# Side-chain swaps in a minibinder against CheW

The target was CheW, the positive regulator of CheA protein activity, from Fusibacter.

Target sequence: MRNRHVDDVGEIKNMPKEIIKYLTFQVDKEVYGFDINFIVDINRIQEITLVPQQDAYVKGVINLRGQIIPVIEIRARFGKSVRAYDDRTCIIVMNFEEYTVGVIVDTVLEVVSVEKDQITSQKNFDKKSRFVQGITKSNDYMITLMDIEKLLFE

Starting binder sequence: MSIIEQMIEILLKQVKLMIEKHKEGKFDYEDLKEILKELLKENGLDSPEVMEHMDKVFRFMVILMLKQ

Backbone model:
């Protein structure tokens, strides 16, 4: 892999392309991605033991094979209205640091491979932009790549 | 409803109440932790591993809910 030439006096460094894989999902018609390295499971929606105030983005917990896992509603996190769940609704289960969390999304799509240098940093002023790592284009659609730390804690 | 689900429902009601008290400057997460300990003990589920896991879950939920 590494075929280094003489540096700093005309050497062309061999810069291998860094590939990052994302699990893509939808909220409404927009496509988002989570870095697959954080994902431990993908499940269809199941019964949630709800927190009594249901307009918050922290919905409650699920029991996944005997493990209690907190779940958040990504639509509420984005400031969108929450829609009735259907047979496409999924919970993406992720590990981040010492925490395990489920994220409710409208539907899961596919895993895509993205070259790191094809990710465009984007700043805008809408509510969900605080949680965005960048954007990329894949075939026929744009993918908004999520910053998981900011999604959970900011 | 299973015993575990009943315990979780009680704890989630307490989380909600404690978040409301926090906005009034009147609560400490350690109060929730004591309720968790007692519920686990009453149901024979108070192993150190279960306690540590449930403390982590509810501590995380409080962190998230205070950010809402």
């Amino acid at each position: 892999m590494r075929n280094r030439h003489v540096d700093d006096v005309g050497e062309i460094k061999n810069m291998p392309k860094e590939i990052i894989k994302y699990l893509t999902f939808q909220v409404d018609k927009e496509v988002y991605g989570f870095d697959i390295n954080f994902i431990v499971d993908i499940n269809r929606i199941q019964e949630i033991t709800l927190v009594p105030q249901q307009d918050a983005y922290v919905k409650g917990v699920i029991n996944l094979r005997g493990q209690i896992i907190p779940v958040i509603e990504i639509r509420a996190r984005f400031g969108k209205s929450v829609r009735a769940y259907d047979d496409r609704t999924c919970i993406i289960v992720m590990n981040f640091e010492e925490y395990t969390v489920g994220v409710i999304v409208d539907t899961v799509l596919e895993v895509v491979s993205v070259e790191k240098d094809q990710i465009t940093s984007q700043k805008n002023f809408d509510k969900k932009s605080r949680f965005v790592q960048g954007i990329t284009k894949s075939n026929d659609y744009m993918i908004t790549l999520m910053d998981i730390e900011k999604l959970l804690f900011e | 409803m299973s015993i575990i689900e009943q315990m979780i429902e009680i704890l989630l009601k307490q989380v909600k109440l404690m978040i409301e008290k926090h906005k009034e400057g009147k609560f400490d997460y350690e109060d929730l932790k004591e309720i968790l300990k007692e519920l686990l003990k009453e149901n024979g589920l108070d192993s150190p591993e279960v306690m540590e896991h449930m403390d982590k879950v509810f501590r995380f939920m409080v962190i998230l809910m205070l950010k809402q």

All structures and binding outcomes described here were computed, and none was measured.

## H53R+I63Y+K67M

Once H53R+I63Y+K67M was introduced, the binder was predicted to bind far more loosely. In its third helix, His53 had hydrogen-bonded to the backbone of target Ile68, while Ile63 and the tail residue Lys67 had rested against target Phe153. The mutant could not be placed reliably, leaving the harmful swap unidentified, and the starting design remained the parent.

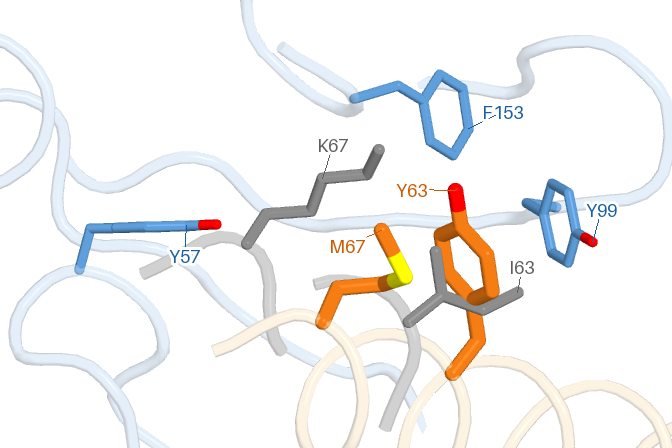
K67M and I63Y near target Tyr57, Tyr99 and Phe153, with old side chains gray, new ones orange and target residues blue. Dashes in these pictures mark polar contacts in a single prediction; the text goes by what most predictions agree on, which may be fewer bonds.

## S47T+M51I+Q68N

The S47T+M51I+Q68N mutation left predicted affinity about the same. Binder positions 47, in a loop, and 51, in the third helix, made no lasting target contact before or after. The terminal Asn68 lay against target Tyr57, which Gln68 had only grazed, but this brought no evident benefit and the parent was kept.

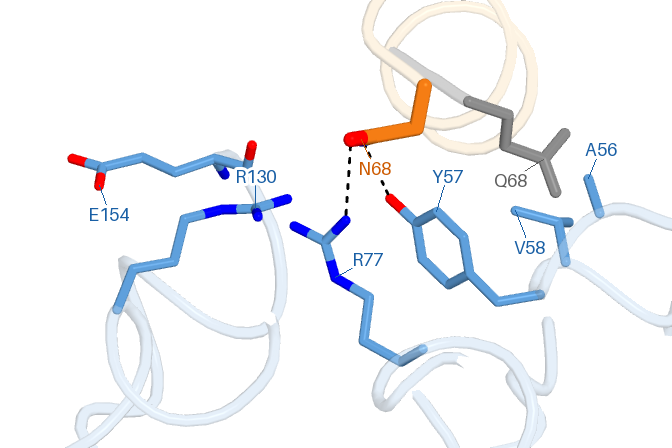
Q68N beside target Ala56, Tyr57 and Val58.

## L12V+K56D+K67F

With L12V+K56D+K67F, the binder's modelled hold loosened greatly, and the swaps were dropped. Leu12 in the first helix had touched target Thr49 and Val51, binder Lys56 had brushed target Glu98 and Tyr99, and Lys67 had met target Phe153. Aspartate may have repelled Glu98, but no dependable structure emerged to support that inference.

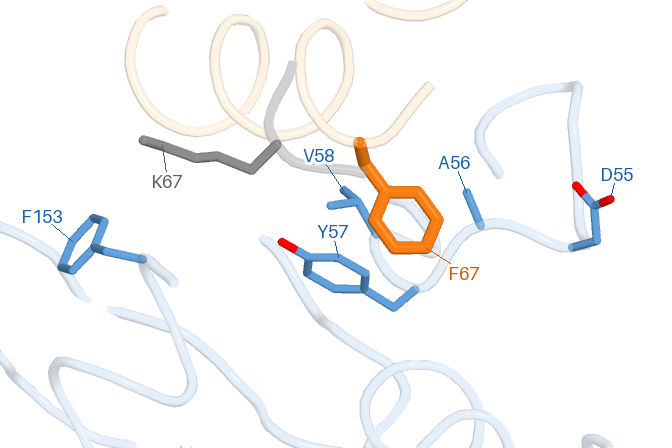
K67F laid onto the parent's pose, near target Tyr57, Val58 and Phe153.

## K67P

For this binder, K67P helped predicted binding. Lys67 had leaned on target Phe153, whereas proline made no stable contact. Binder Met61 gained target Val58, while Leu64 lost target Val58 and Phe153. These contacts did not explain the gain, although proline may have restrained the tail beyond the third helix. This mutant became the parent.

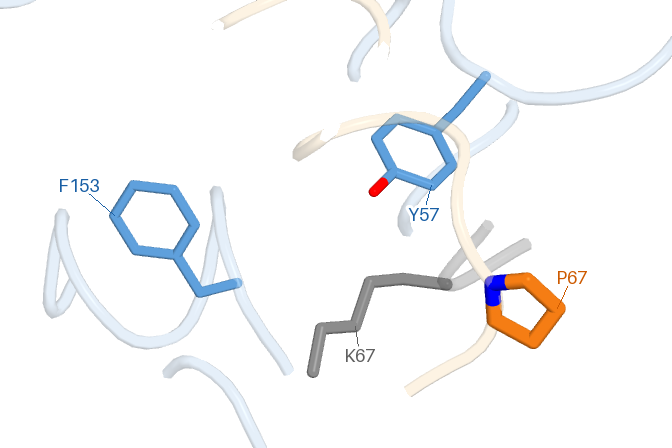
K67P with target Tyr57 and Phe153.

## V15I+I19L+V62A

Once V15I+I19L+V62A was made, the binder was expected to grip more tightly than the parent. None of the old side chains had steadily engaged the target. In the first helix, Leu19 now reached target Pro52 and Gln53, and Ile15 skimmed target Val51 and Pro52; Ala62, in the third helix, stayed out of contact. Wider nonpolar coverage of this target loop plausibly helped, though no swap was isolated. All three were carried forward.

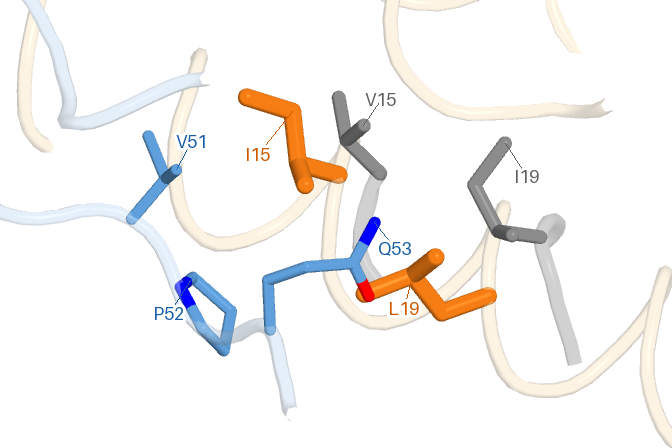
I19L and V15I beside target Val51, Pro52 and Gln53.

## L12P

L12P rendered the binder about as potent as the parent in predicted binding. Leucine's packing against target Thr49 and Val51 gave way to glancing contacts with Thr49, Leu50 and Pro52. Proline usually strains a helix, but neighbors may have compensated: binder Ile8, Leu11 and Ile15 picked up target Asn63, Val61 and Val51, respectively. The parent, with Leu12, was retained.

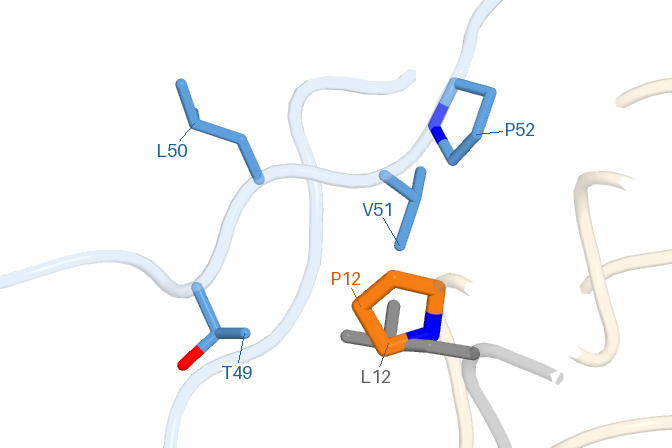
L12P beside target Thr49, Leu50, Val51 and Pro52.

## L12P+R59Q+M61K

Once L12P+R59Q+M61K was introduced, the binder was computed to bind far more loosely, with no trustworthy placement. L12P alone had been tolerated, and binder Arg59 had only grazed target Tyr99. Met61 of the third helix, however, had nestled among target Val51, Val58, Val61 and Pro70. A charge in that nonpolar patch was the likeliest cause, though untested alone. The parent stood.

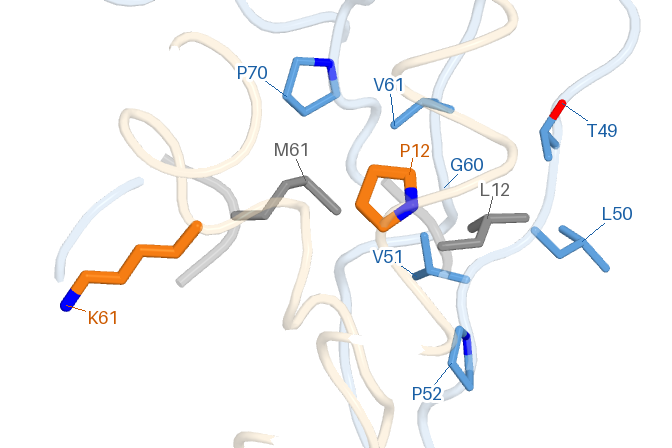
M61K and L12P laid onto the parent's pose, near target Thr49, Val51, Val61 and Pro70.

## I4L+L12M+L64P

The I4L+L12M+L64P mutation severely compromised predicted affinity and was discarded. Binder Ile4 had contacted target Asn63, Gly66 and Ile68, Leu12 had met target Thr49 and Val51, and Leu64 had covered target Val58. The new contacts were uncertain. Proline, lacking a backbone hydrogen-bond donor, may have distorted the third helix, but the other swaps could have contributed.

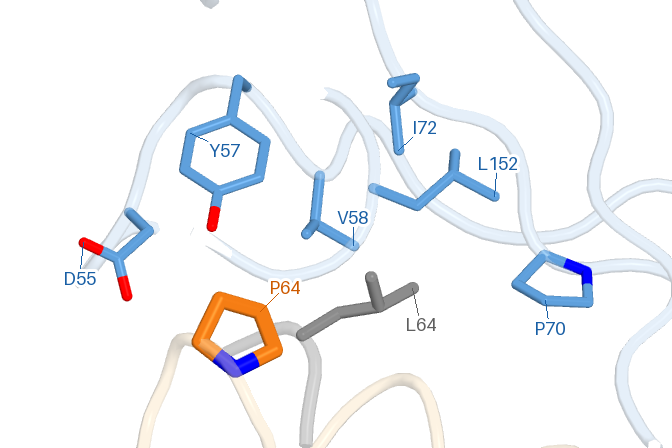
L64P with target Tyr57, Val58 and Leu152.

## H53S+F60W+M65R

With H53S+F60W+M65R, all in the third helix, the predicted hold loosened sharply. Ser53 preserved the hydrogen bond to the backbone of target Ile68. Trp60 kept phenylalanine's partners and added target Val58, Ile72 and a bond to the Leu152 backbone, while Arg65 surrendered methionine's packing against target Val51 and Val58.

The binder also shifted, and its Ile4 and Met7 left target Ile68. Richer contact at one position apparently failed to offset losses elsewhere, and the parent was kept.

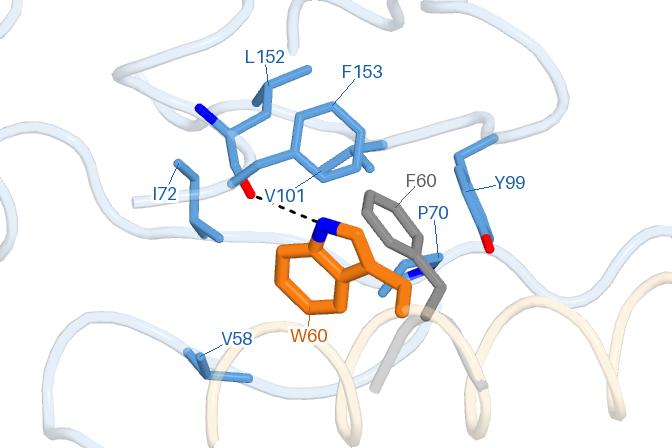
F60W among target Val58, Pro70, Ile72, Tyr99, Val101, Leu152 and Phe153.

## I15Q+L19E+I63L

For this binder, I15Q+L19E+I63L greatly hindered modelled binding and was set aside. Glu19 kept target Gln53 but lost Pro52, which binder Gln15, like isoleucine before it, only brushed. Leu63 retained target Tyr99 and Phe153. Polar side chains probably suited the nonpolar proline ring poorly, although the contact changes were modest for so large a loss.

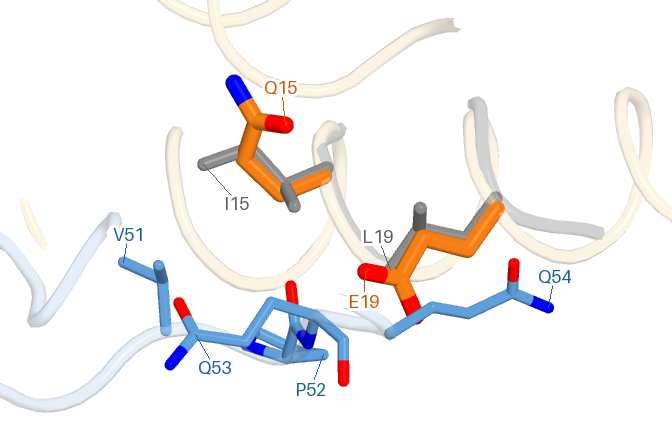
L19E and I15Q beside target Val51, Pro52, Gln53 and Gln54.

## L19F+K56F+F60W

Once L19F+K56F+F60W was made, the binder was expected to grip far more loosely than the parent, which was retained. Binder Leu19 had met target Pro52 and Gln53, Lys56 had lain along target Glu98 and Tyr99, and Phe60 had sat among target Pro70, Tyr99, Val101 and Phe153. Three bulkier side chains may have crowded the interface, but no credible arrangement was found.

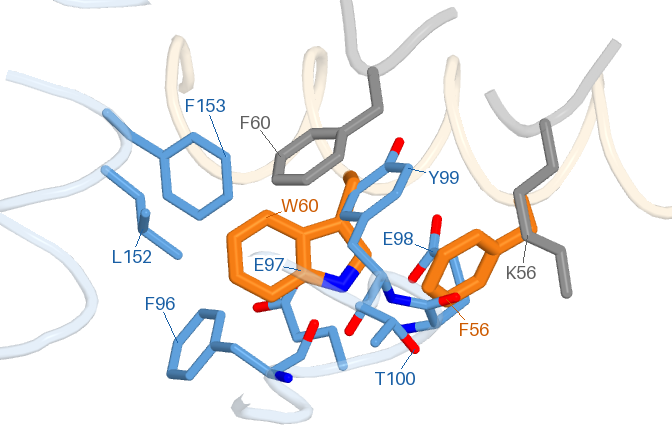
F60W and K56F laid onto the parent's pose, near target Glu98, Tyr99 and Phe153.

## E34K+K56T+I63K

E34K+K56T+I63K rendered the binder more potent in predicted binding, and the mutant became the parent. Position 34, in the second helix, remained out of contact. Thr56 still touched target Glu98 and Tyr99, and Lys63 still touched target Tyr99 and Phe153, while binder Phe60 gained target Leu152. Lysine's long chain and positive tip can both suit aromatic rings, but no single swap could be credited.

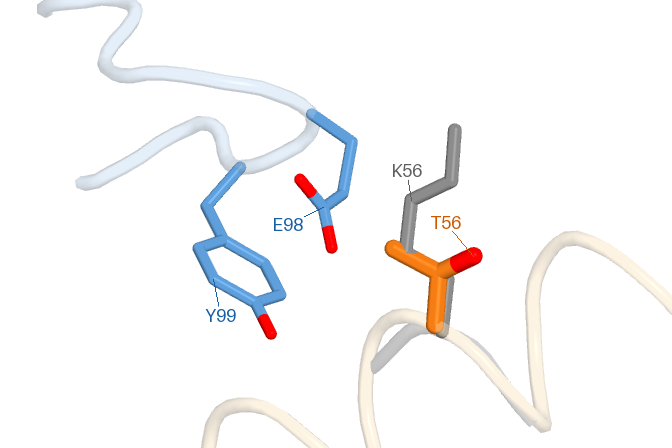
K56T beside target Glu98 and Tyr99.

## I8V+F60K+L64V

Once I8V+F60K+L64V was introduced, the binder was predicted to bind far more loosely, and its position became uncertain. Binder Ile8 had covered target Thr49, Val61 and Ile68, while Phe60 and Leu64 had shared target Leu152 and Phe153. Shortening two nonpolar side chains and replacing a ring with a charge probably undermined this packing. None of the swaps was kept.

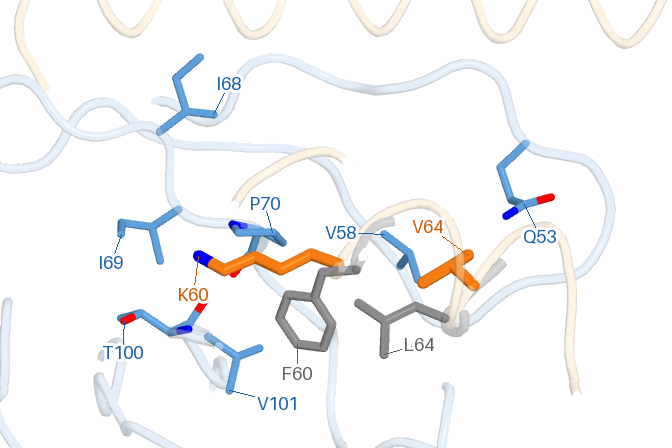
F60K and L64V laid onto the parent's pose, near target Val58, Pro70 and Val101.

## T56W+R59V+Q68I

The T56W+R59V+Q68I mutation heavily compromised computed affinity, leaving the parent in place. Binder Arg59 had by now formed a salt bridge with target Glu98 and a hydrogen bond to Tyr99, neither possible for a valine side chain. Tryptophan may also have crowded those residues where Thr56 had fitted; binder Gln68 had lacked a steady partner. Without a reliable complex, both explanations remained tentative.

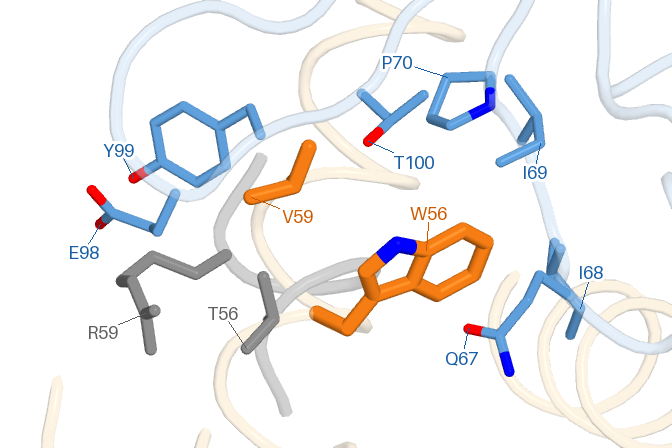
T56W and R59V laid onto the parent's pose, near target Ile68, Glu98 and Tyr99.

## L64E

With L64E, the predicted hold loosened drastically, and no convincing complex remained. Binder Leu64 had packed against target Val58, Leu152 and Phe153. Glutamate is generally comfortable in helices, so the loss more likely reflected the cost of pressing a hydrated charge onto a nonpolar surface. Leucine was kept.

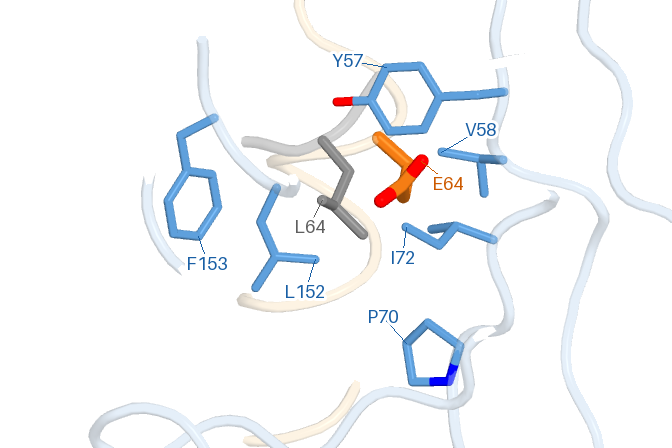
L64E laid onto the parent's pose, near target Val58, Leu152 and Phe153.

## H53V

For this binder, H53V strongly hindered predicted binding and was not adopted. Binder His53 had packed against target Gln67 and Ile68, hydrogen-bonding to the former and to the latter's backbone. Valine's contacts could not be established, but its side chain cannot hydrogen-bond and its branching disfavors helices. Either might have explained the loss.

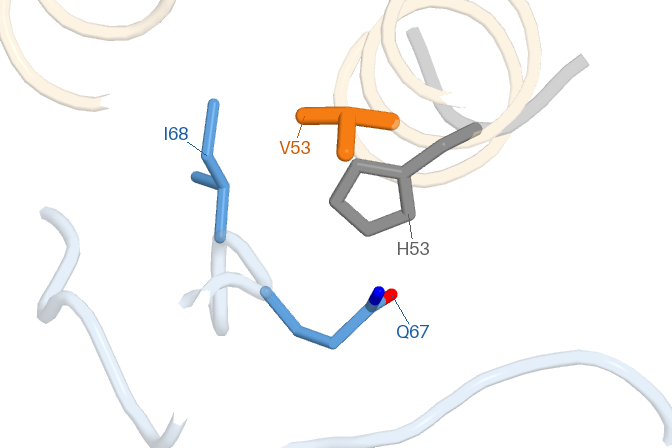
H53V laid onto the parent's pose, beside target Gln67 and Ile68.

## K63M

Once K63M was made, the binder was expected to grip far more loosely than the parent. Methionine kept target Tyr99 but lost Phe153; binder Ile15 also lost target Pro52, and Phe60 lost target Leu152. Isoleucine had earlier reached both aromatic rings without a charge, so poorer fit may have mattered as well as the missing amine. Lys63 stayed.

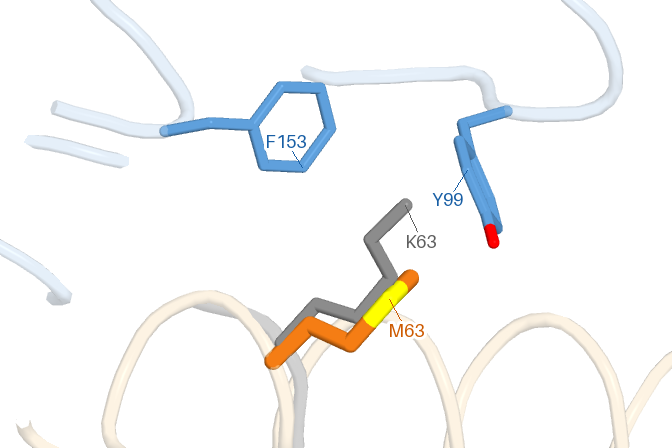
K63M beside target Tyr99 and Phe153.

## V15I+I19L+E34K+K56T+V62A+I63K+K67P

The best design combined these seven swaps and was predicted to bind far better than the start.

Final binder sequence: MSIIEQMIEILLKQIKLMLEKHKEGKFDYEDLKKILKELLKENGLDSPEVMEHMDTVFRFMAKLMLPQ

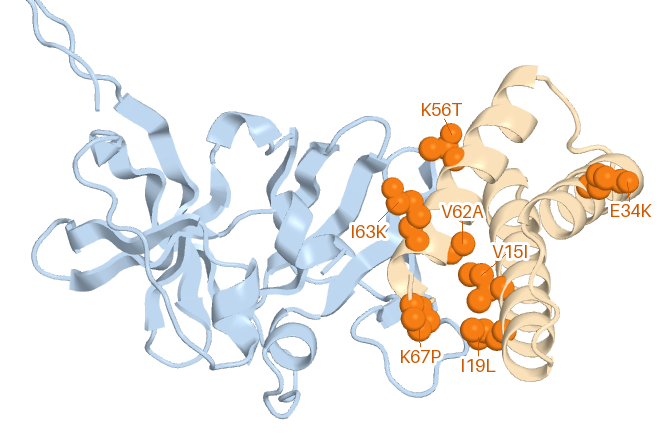
The whole final complex, with the target pale blue, the binder pale orange and side chains that differ from the start as orange spheres.

## What CheW wanted from a binder

The predictions favored a largely nonpolar face built from two helices. In the binder's third helix, Phe60, Met61, Leu64 and Met65 covered the target surface around Val51, Val58, Pro70, Leu152 and Phe153. Binder Ile4, Met7, Ile8 and Val57 gathered around target Ile68, while aliphatic side chains at binder positions 12, 15 and 19 followed the target loop from Thr49 to Pro52.

Polar residues completed the favored design: binder His53 hydrogen-bonded to target Gln67 and Ile68, Thr56 and Arg59 engaged target Glu98 and Tyr99, and Lys63 spanned target Tyr99 and Phe153.

Single swaps argued most clearly against glutamate at binder position 64, valine at 53 and methionine at 63. Combined swaps cautioned, less specifically, against charges at 19, 60, 61 and 65, bulkier rings at 56 and 60, and proline at 64. Proline's effect depended on its site, since the predictions tolerated it at 12 and favored it at 67.